Designing an antibody Fv against a glycosyl hydrolase family 13 protein

The target is a glycosyl hydrolase family 13 catalytic domain-containing protein, or possibly one domain of it: MTVTYTWWKDATVYQVWPASYKDSNGDGVGDIPGILSTLDYIKSLGIDVIWLSPMYDSPQDDMGYDISDYENVYPKYGTLEDMDKLISEVHSRGMKLILDLVINHTSSEHKWFKESRSSKSNPKRDWYIWKPPKYDAEGNRHPPNNWGSYFSGSAWKYDEATDEYYLHLFAESQPDLNWENEETRNAIYDSALSFSVQEGY

The starting Fv, with its heavy (H:) and light (L:) chains each numbered sequentially, is: VH: QVQLVQSGAEVKKPGSSVKVSCKASGYSTTYGKMNWVRQAPGQGLEWMGRIKPEDGDTDYNGKFKGRVTITADKSTSTAYMELSSLRSEDTAVYYCARELIIAKVMLYWGQGTLVTVSS VL: DIVMTQTPLSLPVTPGEPASISCRSSKSLENLAGYNLLYWYLQKPGQSPQLLIYQASRRFSGVPDRFSGSGSGTDFTLKISRVEAEDVGVYYCAQRLEGSTTFGGGTKVEIK

Predicted complex (target, then binder):
């Protein structure tokens, strides 16, 4: 969040959604080589910073915001090599590259969540937000509270395996990370933020 | 396509120093770390150290502590490895290898530079 | 220093047959995020090393699917389901857990 405030007074920012920007191979989905092919055009607009929407590996339930692997590139967008080249070519034109960091939640397909949901005693249980059910006077099971999801319905999804609800402020496939857990913060810093630190964010 | 081109083979006497260069062509970034790896004749790979060209940050294999210096020149896209106080067991092929930024894997390798140390 | 131990040192194979290489580390290679920072490289005769596998099990793009990596913690395996003539060379595992990198001693795969 604070990165854009550091830059906003003197910088012109150009946001790129990989999936919709430029398709280089005719598969109907924009890709990193497509972005590469347009860098001279972007530079000609007087752009200082390219803001790239998420390109990490993802099931694509929320246009890439449902991250399943912070250390890999979604295959339809390209390769690790393509990403390496993009960073280099942006810098060679005197621009900076900002990656959109999705750190409030992960995909439900992320190995962290699979471990978290496997049992209440799993070391990653507290990496996500789990709460026991509440029951009314008639014995009906309800979520821990009445919070709603941004997309629809309850922000809580029941998991039969451990008889608890997990929080998802977005889609059910996007369980929320528990930022009060130190191991969770450190793991995110180790994986998702490594590139952003290299750019000086 | 990135290519790493290293300086040519060298013959050195014990006690002297050698400085091997590694120039990147194609695209390049100062954020991708450059590694140095050596291979003595008939032997395996041995990591010597790495540098991040952007800020000069280095990591060294403690085996070479005090004898190896790795540097980079951002303006020429060239990294250097200098090994001092050479011994006959330093005879090896010396490789540079550049990491990808996201997965931090050594993907691009130079052709190797043979350094022969003989008395 | 993390010590990497490969076995076997030499692996003669018949073309079309499988091959399996073991790599063991003196310390778990799993970081806090759950990634195993173990890599496999192939050095073909007369060539520089080339990347095959990263994060213990992920095949780098363009690497044939007959190569597969597995394992976690301290024990890792590279398998070649059907060895081809072009697969000959020396295979190295490597770790990059902290500020250093360590290679295994290498496994020479050759046609018998």
């Amino acid at each position: 969040m604070t990165v854009t405030y550091t830059w906003w007074k003197d910088a012109t920012v150009y946001q790129v959604w990989p999936a919709s920007y430029k398709d280089s191979n005719g598969d109907g989905v924009g890709d990193i080589p497509g972005i590469l092919s347009t860098l001279d055009y972007i530079k000609s607009l007087g752009i200082d910073v390219i803001w790239l929407s998420p390109m990490y590996d993802s099931p694509q339930d929320d246009m890439g915001y449902d991250i399943s692997d912070y250390e890999n590139v979604y295959p339809k967008y390209g390769t690790l090599e393509d990403m390496d080249k993009l960073i280099s070519e942006v810098h060679s034109r005197g621009m900076k590259l900002i990656l959109d960091l999705v750190i409030n939640h992960t995909s439900s397909e992320h190995k962290w969540f699979k471990e978290s949901r496997s049992s209440k005693s799993n070391p990653k249980r507290d990496w996500y937000i789990w709460k026991p059910p509440k029951y009314d006077a008639e014995g009906n099971r309800h979520p821990p509270n009445n919070w709603g999801s941004y997309f629809s319905g309850s922000a809580w999804k029941y998991d039969e395996a451990t008889d608890e609800y997990y929080l998802h402020l977005f889609a059910e496939s996007q369980p929320d990370l528990n930022w009060e857990n130190e191991e969770t913060r450190n793991a995110i810093y180790d994986s998702a933020l490594s590139f952003s630190v290299q750019e000086g964010y | 396509q990135v290519q790493l081109v290293q300086s040519g083979a060298e013959v050195k006497k014990p006690g002297s120093s050698v400085k091997v260069s590694c120039k990147a062509s194609g695209y390049s970034t100062t954020y991708g770390k450059m590694n140095w790896v050596r291979q003595a004749p008939g032997q395996g790979l041995e990591w010597m150290g790495r540098i991040k060209p952007e800020d000069g940050d280095t990591d060294y294999n403690g085996k070479f502590k005090g004898r190896v210096t790795i540097t980079a020149d951002k303006s020429t896209s060239t990294a250097y490895m200098e090994l001092s106080s050479l011994r006959s067991e330093d005879t090896a092929v010396y490789y540079c290898a550049r990491e990808l930024i996201i997965a931090k894997v050594m993907l691009y390798w130079g052709q190797g530079t043979l350094v022969t140390v003989s008395s | 220093d993390i010590v990497m131990t490969q076995t076997p040192l030499s692996l003669p194979v018949t073309p079309g047959e499988p091959a399996s290489i073991s790599c063991r580390s003196s310390k778990s290679l799993e970081n806090l995020a759950g990634y195993n920072l173990l890599y496999w490289y192939l050095q073909k005769p007369g060539q520089s090393p080339q990347l095959l596998i990263y994060q213990a099990s992920r095949r780098f793009s363009g690497v044939p699917d007959r190569f597969s990596g597995s394992g976690s913690g301290t024990d890792f395996t590279l398998k070649i389901s059907r060895v081809e003539a072009e697969d000959v060379g020396v295979y190295y595992c490597a770790q990059r857990l902290e500020g250093s990198t360590t290679f295994g001693g290498g496994t020479k795969v050759e046609i018998k």

All structures and outcomes here come from computational prediction of the binding interface, and none is measured.

How is L:L32S expected to bind compared with the starting design, our first reference? It is likely comparable. The leucine in CDR-L1 only grazes target W127, N186, A187 and D190, whereas serine forms a hydrogen bond to D190. Two light-chain bonds to target N72 also appear, but CDR-H3 loses a backbone bond to target D84 and some packing. The gains and losses may simply cancel, and the reference stays as it is.

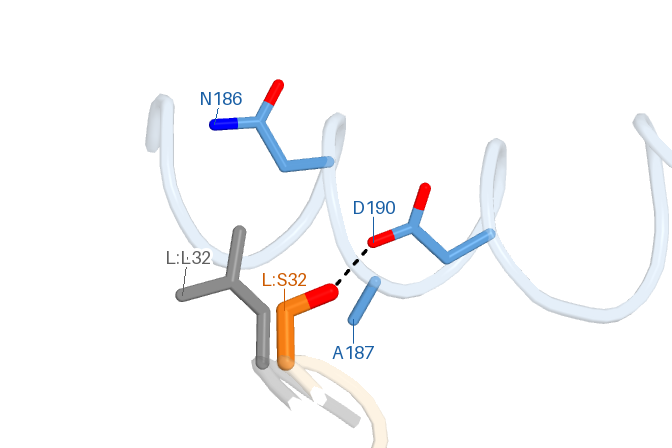
L:L32S is shown near target N186, A187 and D190, with the old side chain in gray, the new one in orange and target residues in blue. Throughout, dashed lines are the polar contacts of just the one model drawn; the text goes by what most predictions agree on, which may be fewer bonds.

Is it true that H:I102F would leave binding unaffected? No, binding is predicted to rise. In CDR-H3, isoleucine rests against target E71, L80 and M83. Phenylalanine keeps L80 and M83 and, in place of E71, reaches M55 and F195. All its partners are now hydrophobic, which suggests that the larger ring fills a greasy pocket more completely. This variant becomes the reference.

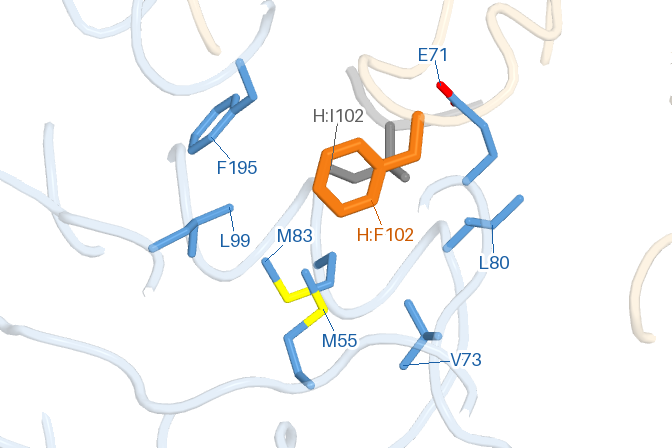
H:I102F is shown among target M55, E71, L80, M83 and F195.

Does H:A103N, one position along the loop, leave binding unchanged? Yes, the prediction is about the same. Alanine bonds to target E71 through its own backbone, while asparagine bonds to the backbone of E71 and leans on target L80. Farther away, H:Y31 loses hold of target E199 and L:R58 gains a salt bridge to target D57. The amide seems to exchange one polar contact for another with no net benefit, so alanine stays.

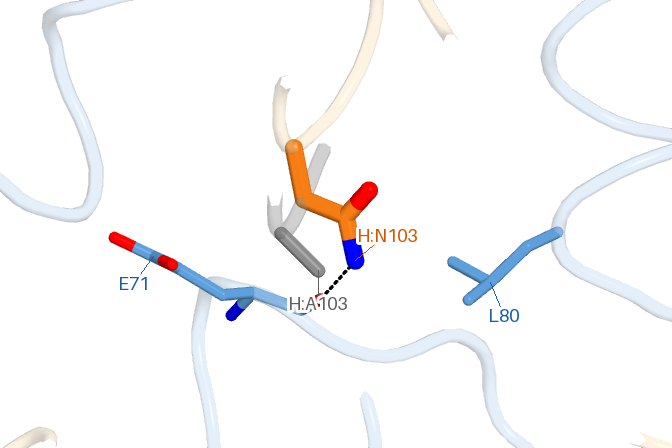
H:A103N is shown beside target E71 and L80.

Does the H:I101Q variant lose affinity for the target? Yes, it is predicted to. This CDR-H3 isoleucine lies against target I87 and F195. Glutamine keeps I87 and adds hydrogen bonds to target D84 and S88, but gives up F195, and H:Y31 again parts from target E199. A polar group must shed water to enter an interface, and the new bonds probably fail to repay that cost beside a hydrophobic patch. The reference keeps isoleucine.

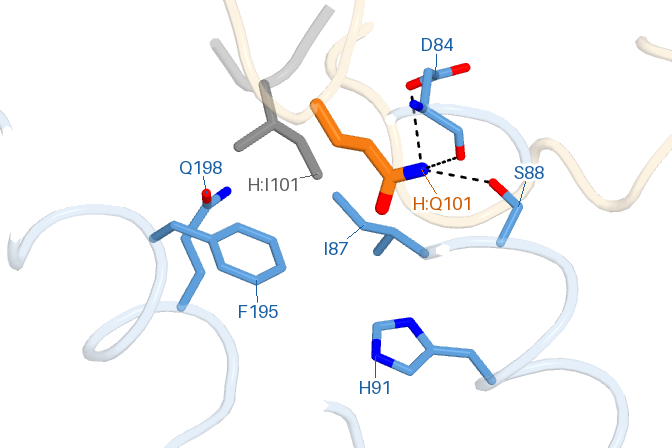
H:I101Q is shown with target D84, I87, S88 and F195.

True or false: would L:Y35R outperform the reference? False, it is expected to underperform. The CDR-L1 tyrosine bonds to target D69 and lies against both D69 and E71. Arginine might seem a natural partner for two acids, yet the variant yields no reliable binding pose, so its contacts cannot be read. The flat ring may provide a fit that a flexible charged chain cannot. Tyrosine is retained.

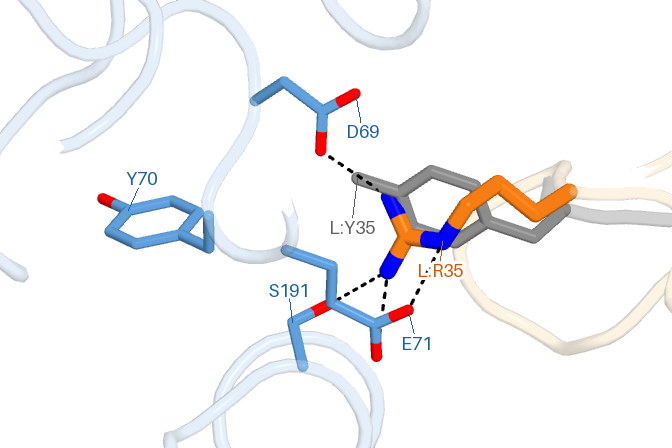
L:Y35R is shown near target D69, Y70 and E71.

Does H:Y27F leave binding intact? No, it impairs predicted binding. In CDR-H1, tyrosine sits along target D84, K85 and S88, and phenylalanine differs only in lacking the hydroxyl. The model cannot place this variant with confidence, so any explanation is tentative. The hydroxyl may suit this polar stretch of helix: the tyrosine bonds to D84 in the starting design, although that bond is not seen in the current reference. The change is dropped.

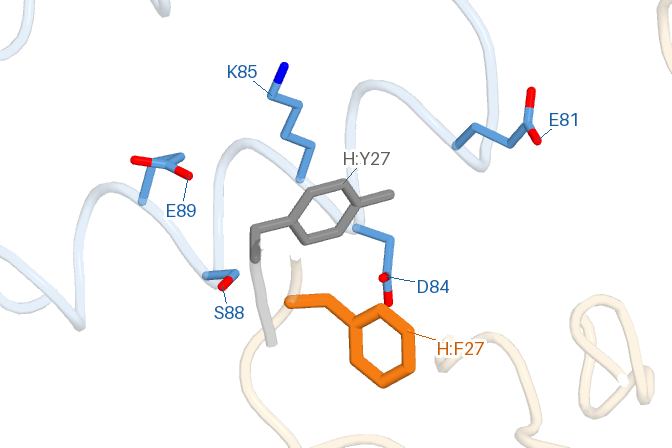
H:Y27F is shown alongside target D84, K85 and S88.

What is the expected outcome of L:Y54D relative to the reference? Binding is likely much improved. This framework tyrosine bonds to target N72 and touches L80, while aspartate makes no lasting contact with the target. Elsewhere, three hydrogen bonds appear, from the H:S28 backbone to target E89, from H:R98 to target S88, and from the H:I101 backbone to target Q198. Contacts of H:Y31 with target E199 and of L:A33 with target W112 are lost.

The aspartate's own contacts do not explain so large a gain. Perhaps removing the bulky ring lets the Fv settle into a better position. This variant becomes the reference, carrying both H:I102F and L:Y54D.

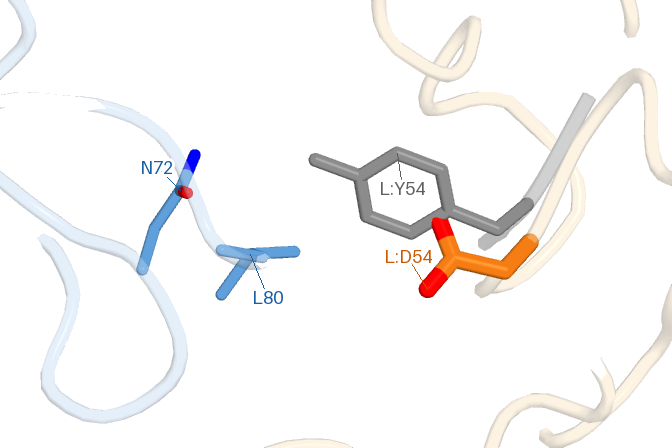
L:Y54D is shown near target N72 and L80.

Is it true that L:L32S would leave binding unaffected on this new background? No, binding is predicted to drop. Leucine now rests on target N186. Serine keeps that contact and bonds to both the N186 backbone and target D190, but the heavy chain loses its recently gained bonds to target E89 and S88. Those distant losses may outweigh the local gains, and the change is set aside. A substitution that is neutral in one design can be costly in another.

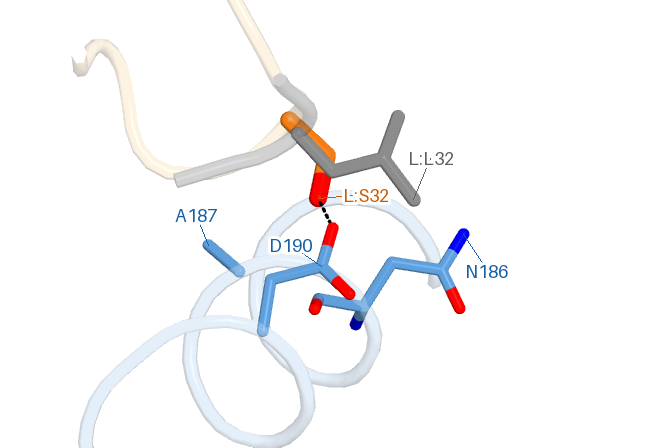
L:L32S is shown beside target N186, A187 and D190.

Does H:A103N leave binding unchanged now that L:D54 is present? No, modelled binding goes down. Alanine and asparagine both touch target L80 here, and the amide finds no hydrogen bond. L:R58 gains a salt bridge to target D69, but all three heavy-chain bonds that arrived with L:Y54D disappear. The larger side chain may disturb how the loop sits while offering nothing in return. Alanine remains.

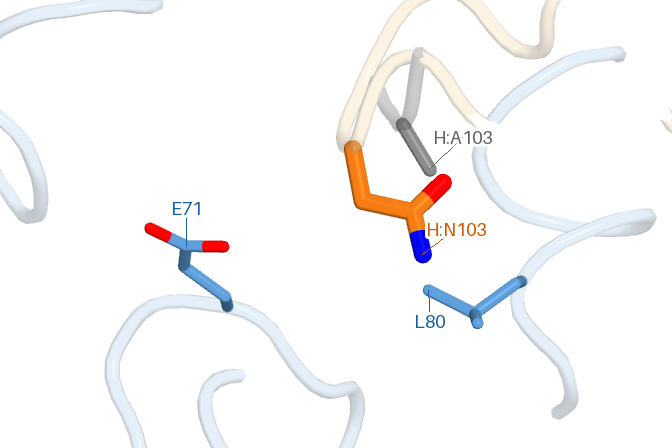
H:A103N is shown next to target E71 and L80.

Does the L:L32R variant lose affinity? No, it is predicted to gain affinity. Where leucine merely rests on target N186, arginine lies against N186 and D190, bonds to the first and forms a salt bridge with the second. H:K104 also picks up a bond to target S194. Since serine can bond to D190 without helping, the advantage probably lies in arginine's positive charge and reach. This variant becomes the reference.

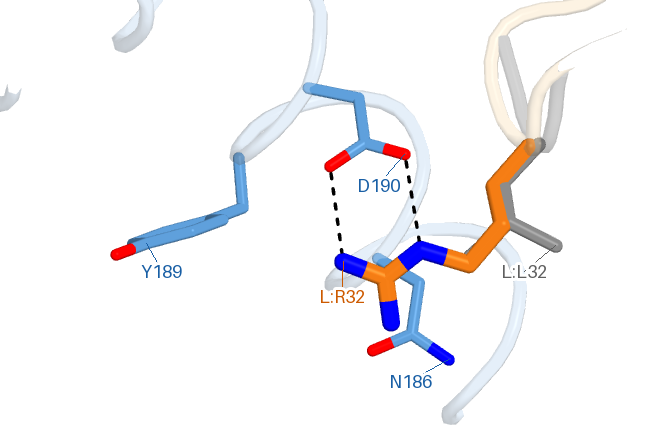
L:L32R is shown with target N186, Y189 and D190.

True or false: would H:Y108G bind better than the reference? False, it is predicted to bind less well. This tyrosine at the end of CDR-H3 only brushes target E81, and glycine makes no stable contact. The losses spread along the loop, as H:R98 lets go of target S88, H:L100 of target L80 and H:F102 of target E71. The tyrosine may help support CDR-H3, which a flexible glycine would do poorly. It stays in the design.

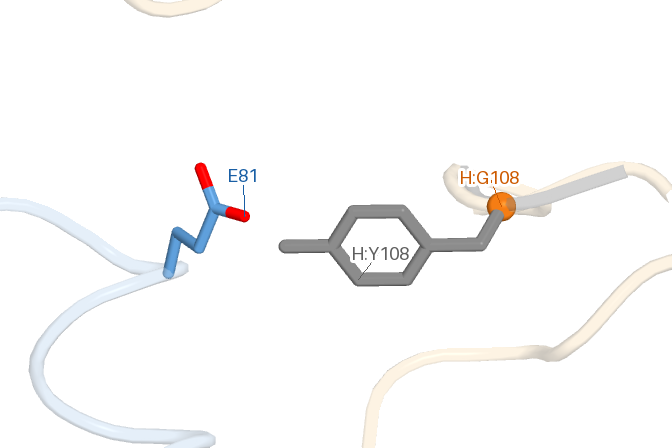
H:Y108G is shown near target E81.

Does L:F60L leave binding intact? No, it is expected to weaken it. The CDR-L2 phenylalanine covers target L80 and E81, but leucine makes no sustained contact with the target. Neighboring L:S61 loses its bond to E81, and the heavy-chain bonds to target S88 and S194 go too. Being hydrophobic is apparently not enough here, and the ring's size and shape seem to matter. The reference keeps phenylalanine.

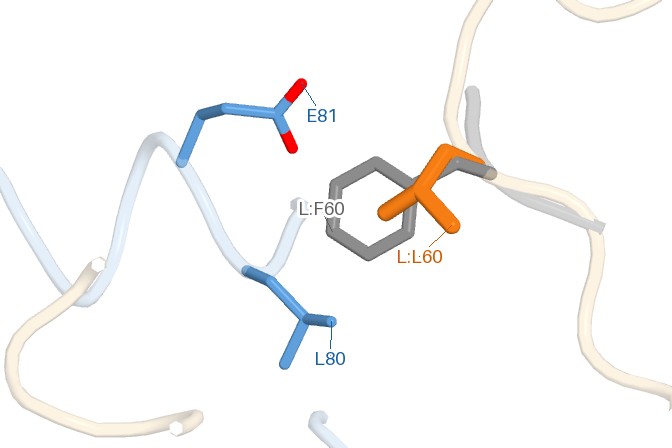
L:F60L is shown beside target L80 and E81.

How is L:R32W expected to compare with the reference? Binding is likely much impaired. Arginine supplies a hydrogen bond to target N186 and a salt bridge to D190, whereas the tryptophan variant has no trustworthy pose to inspect. Tryptophan cannot replace the charge, and its rigid bulk may fit this polar surface badly, though that remains an inference. Arginine is kept.

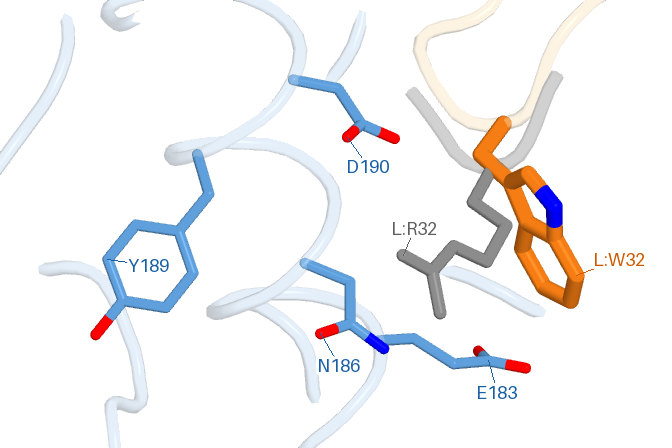
L:R32W is shown near target N186, Y189 and D190.

Is it true that L:R32Y would leave binding unaffected? No, predicted binding falls sharply. Tyrosine still lies against target N186 and D190 and bonds to D190 through its backbone, and L:N31 and L:A33 move against D190 as well. However, the salt bridge and the N186 bond are gone, as is the bond from H:K104 to target S194. Crowding around the aspartate appears to be a poor substitute for pairing with its charge. The reference is unchanged.

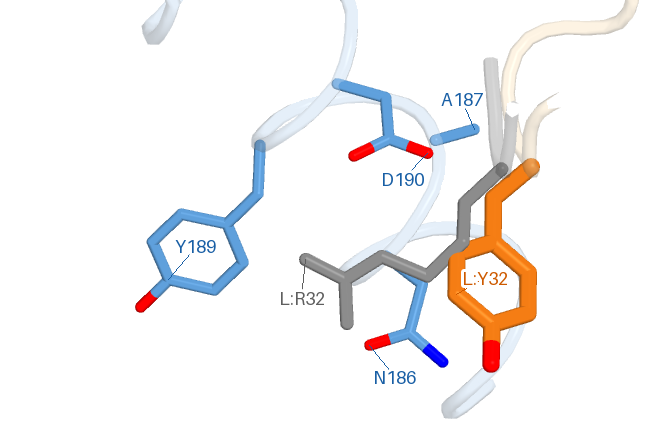
L:R32Y is shown with target N186, A187, Y189 and D190.

The best design overall combines H:I102F, L:Y54D and L:L32R. It has a confidently modelled interface and is predicted to bind far better than the starting Fv: VH: QVQLVQSGAEVKKPGSSVKVSCKASGYSTTYGKMNWVRQAPGQGLEWMGRIKPEDGDTDYNGKFKGRVTITADKSTSTAYMELSSLRSEDTAVYYCARELIFAKVMLYWGQGTLVTVSS VL: DIVMTQTPLSLPVTPGEPASISCRSSKSLENRAGYNLLYWYLQKPGQSPQLLIDQASRRFSGVPDRFSGSGSGTDFTLKISRVEAEDVGVYYCAQRLEGSTTFGGGTKVEIK

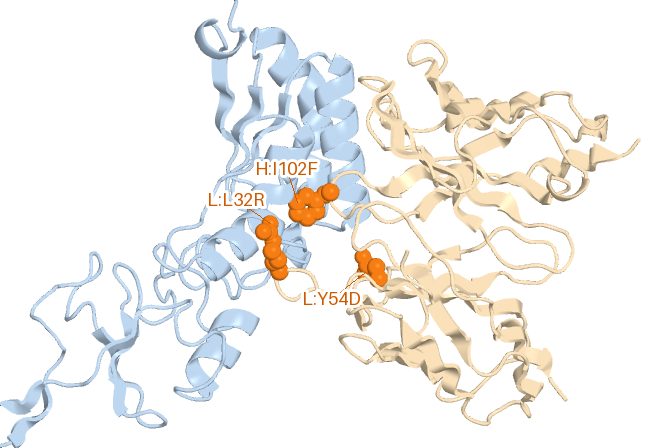
The whole final complex is shown with the target in pale blue, the binder in pale orange and the side chains that differ from the start as orange spheres.

What, then, does this target want from a binder? The predictions favor a hydrophobic center supplied by CDR-H3, with an aromatic ring at H:102 among target M55, L80, M83 and F195, isoleucine at H:101 against target I87, and a small alanine at H:103. Around that center, they favor positive charges facing target acids, with L:R32 on D190 and H:R98 on D84, although H:98 was never varied. They also favor tyrosine at H:27 along the target's D84 to E89 stretch, tyrosine at L:35 by target D69, phenylalanine at L:60 over target L80 and E81, and tyrosine over glycine at H:108. At L:54 they strongly prefer aspartate to tyrosine, even without a steady target contact.

The predictions argue against polar amides at H:101 and H:103, serine or especially an aromatic ring at L:32, and assuming that arginine will help wherever an acid is near. An added hydrogen bond is favored only when the change also serves the interface as a whole.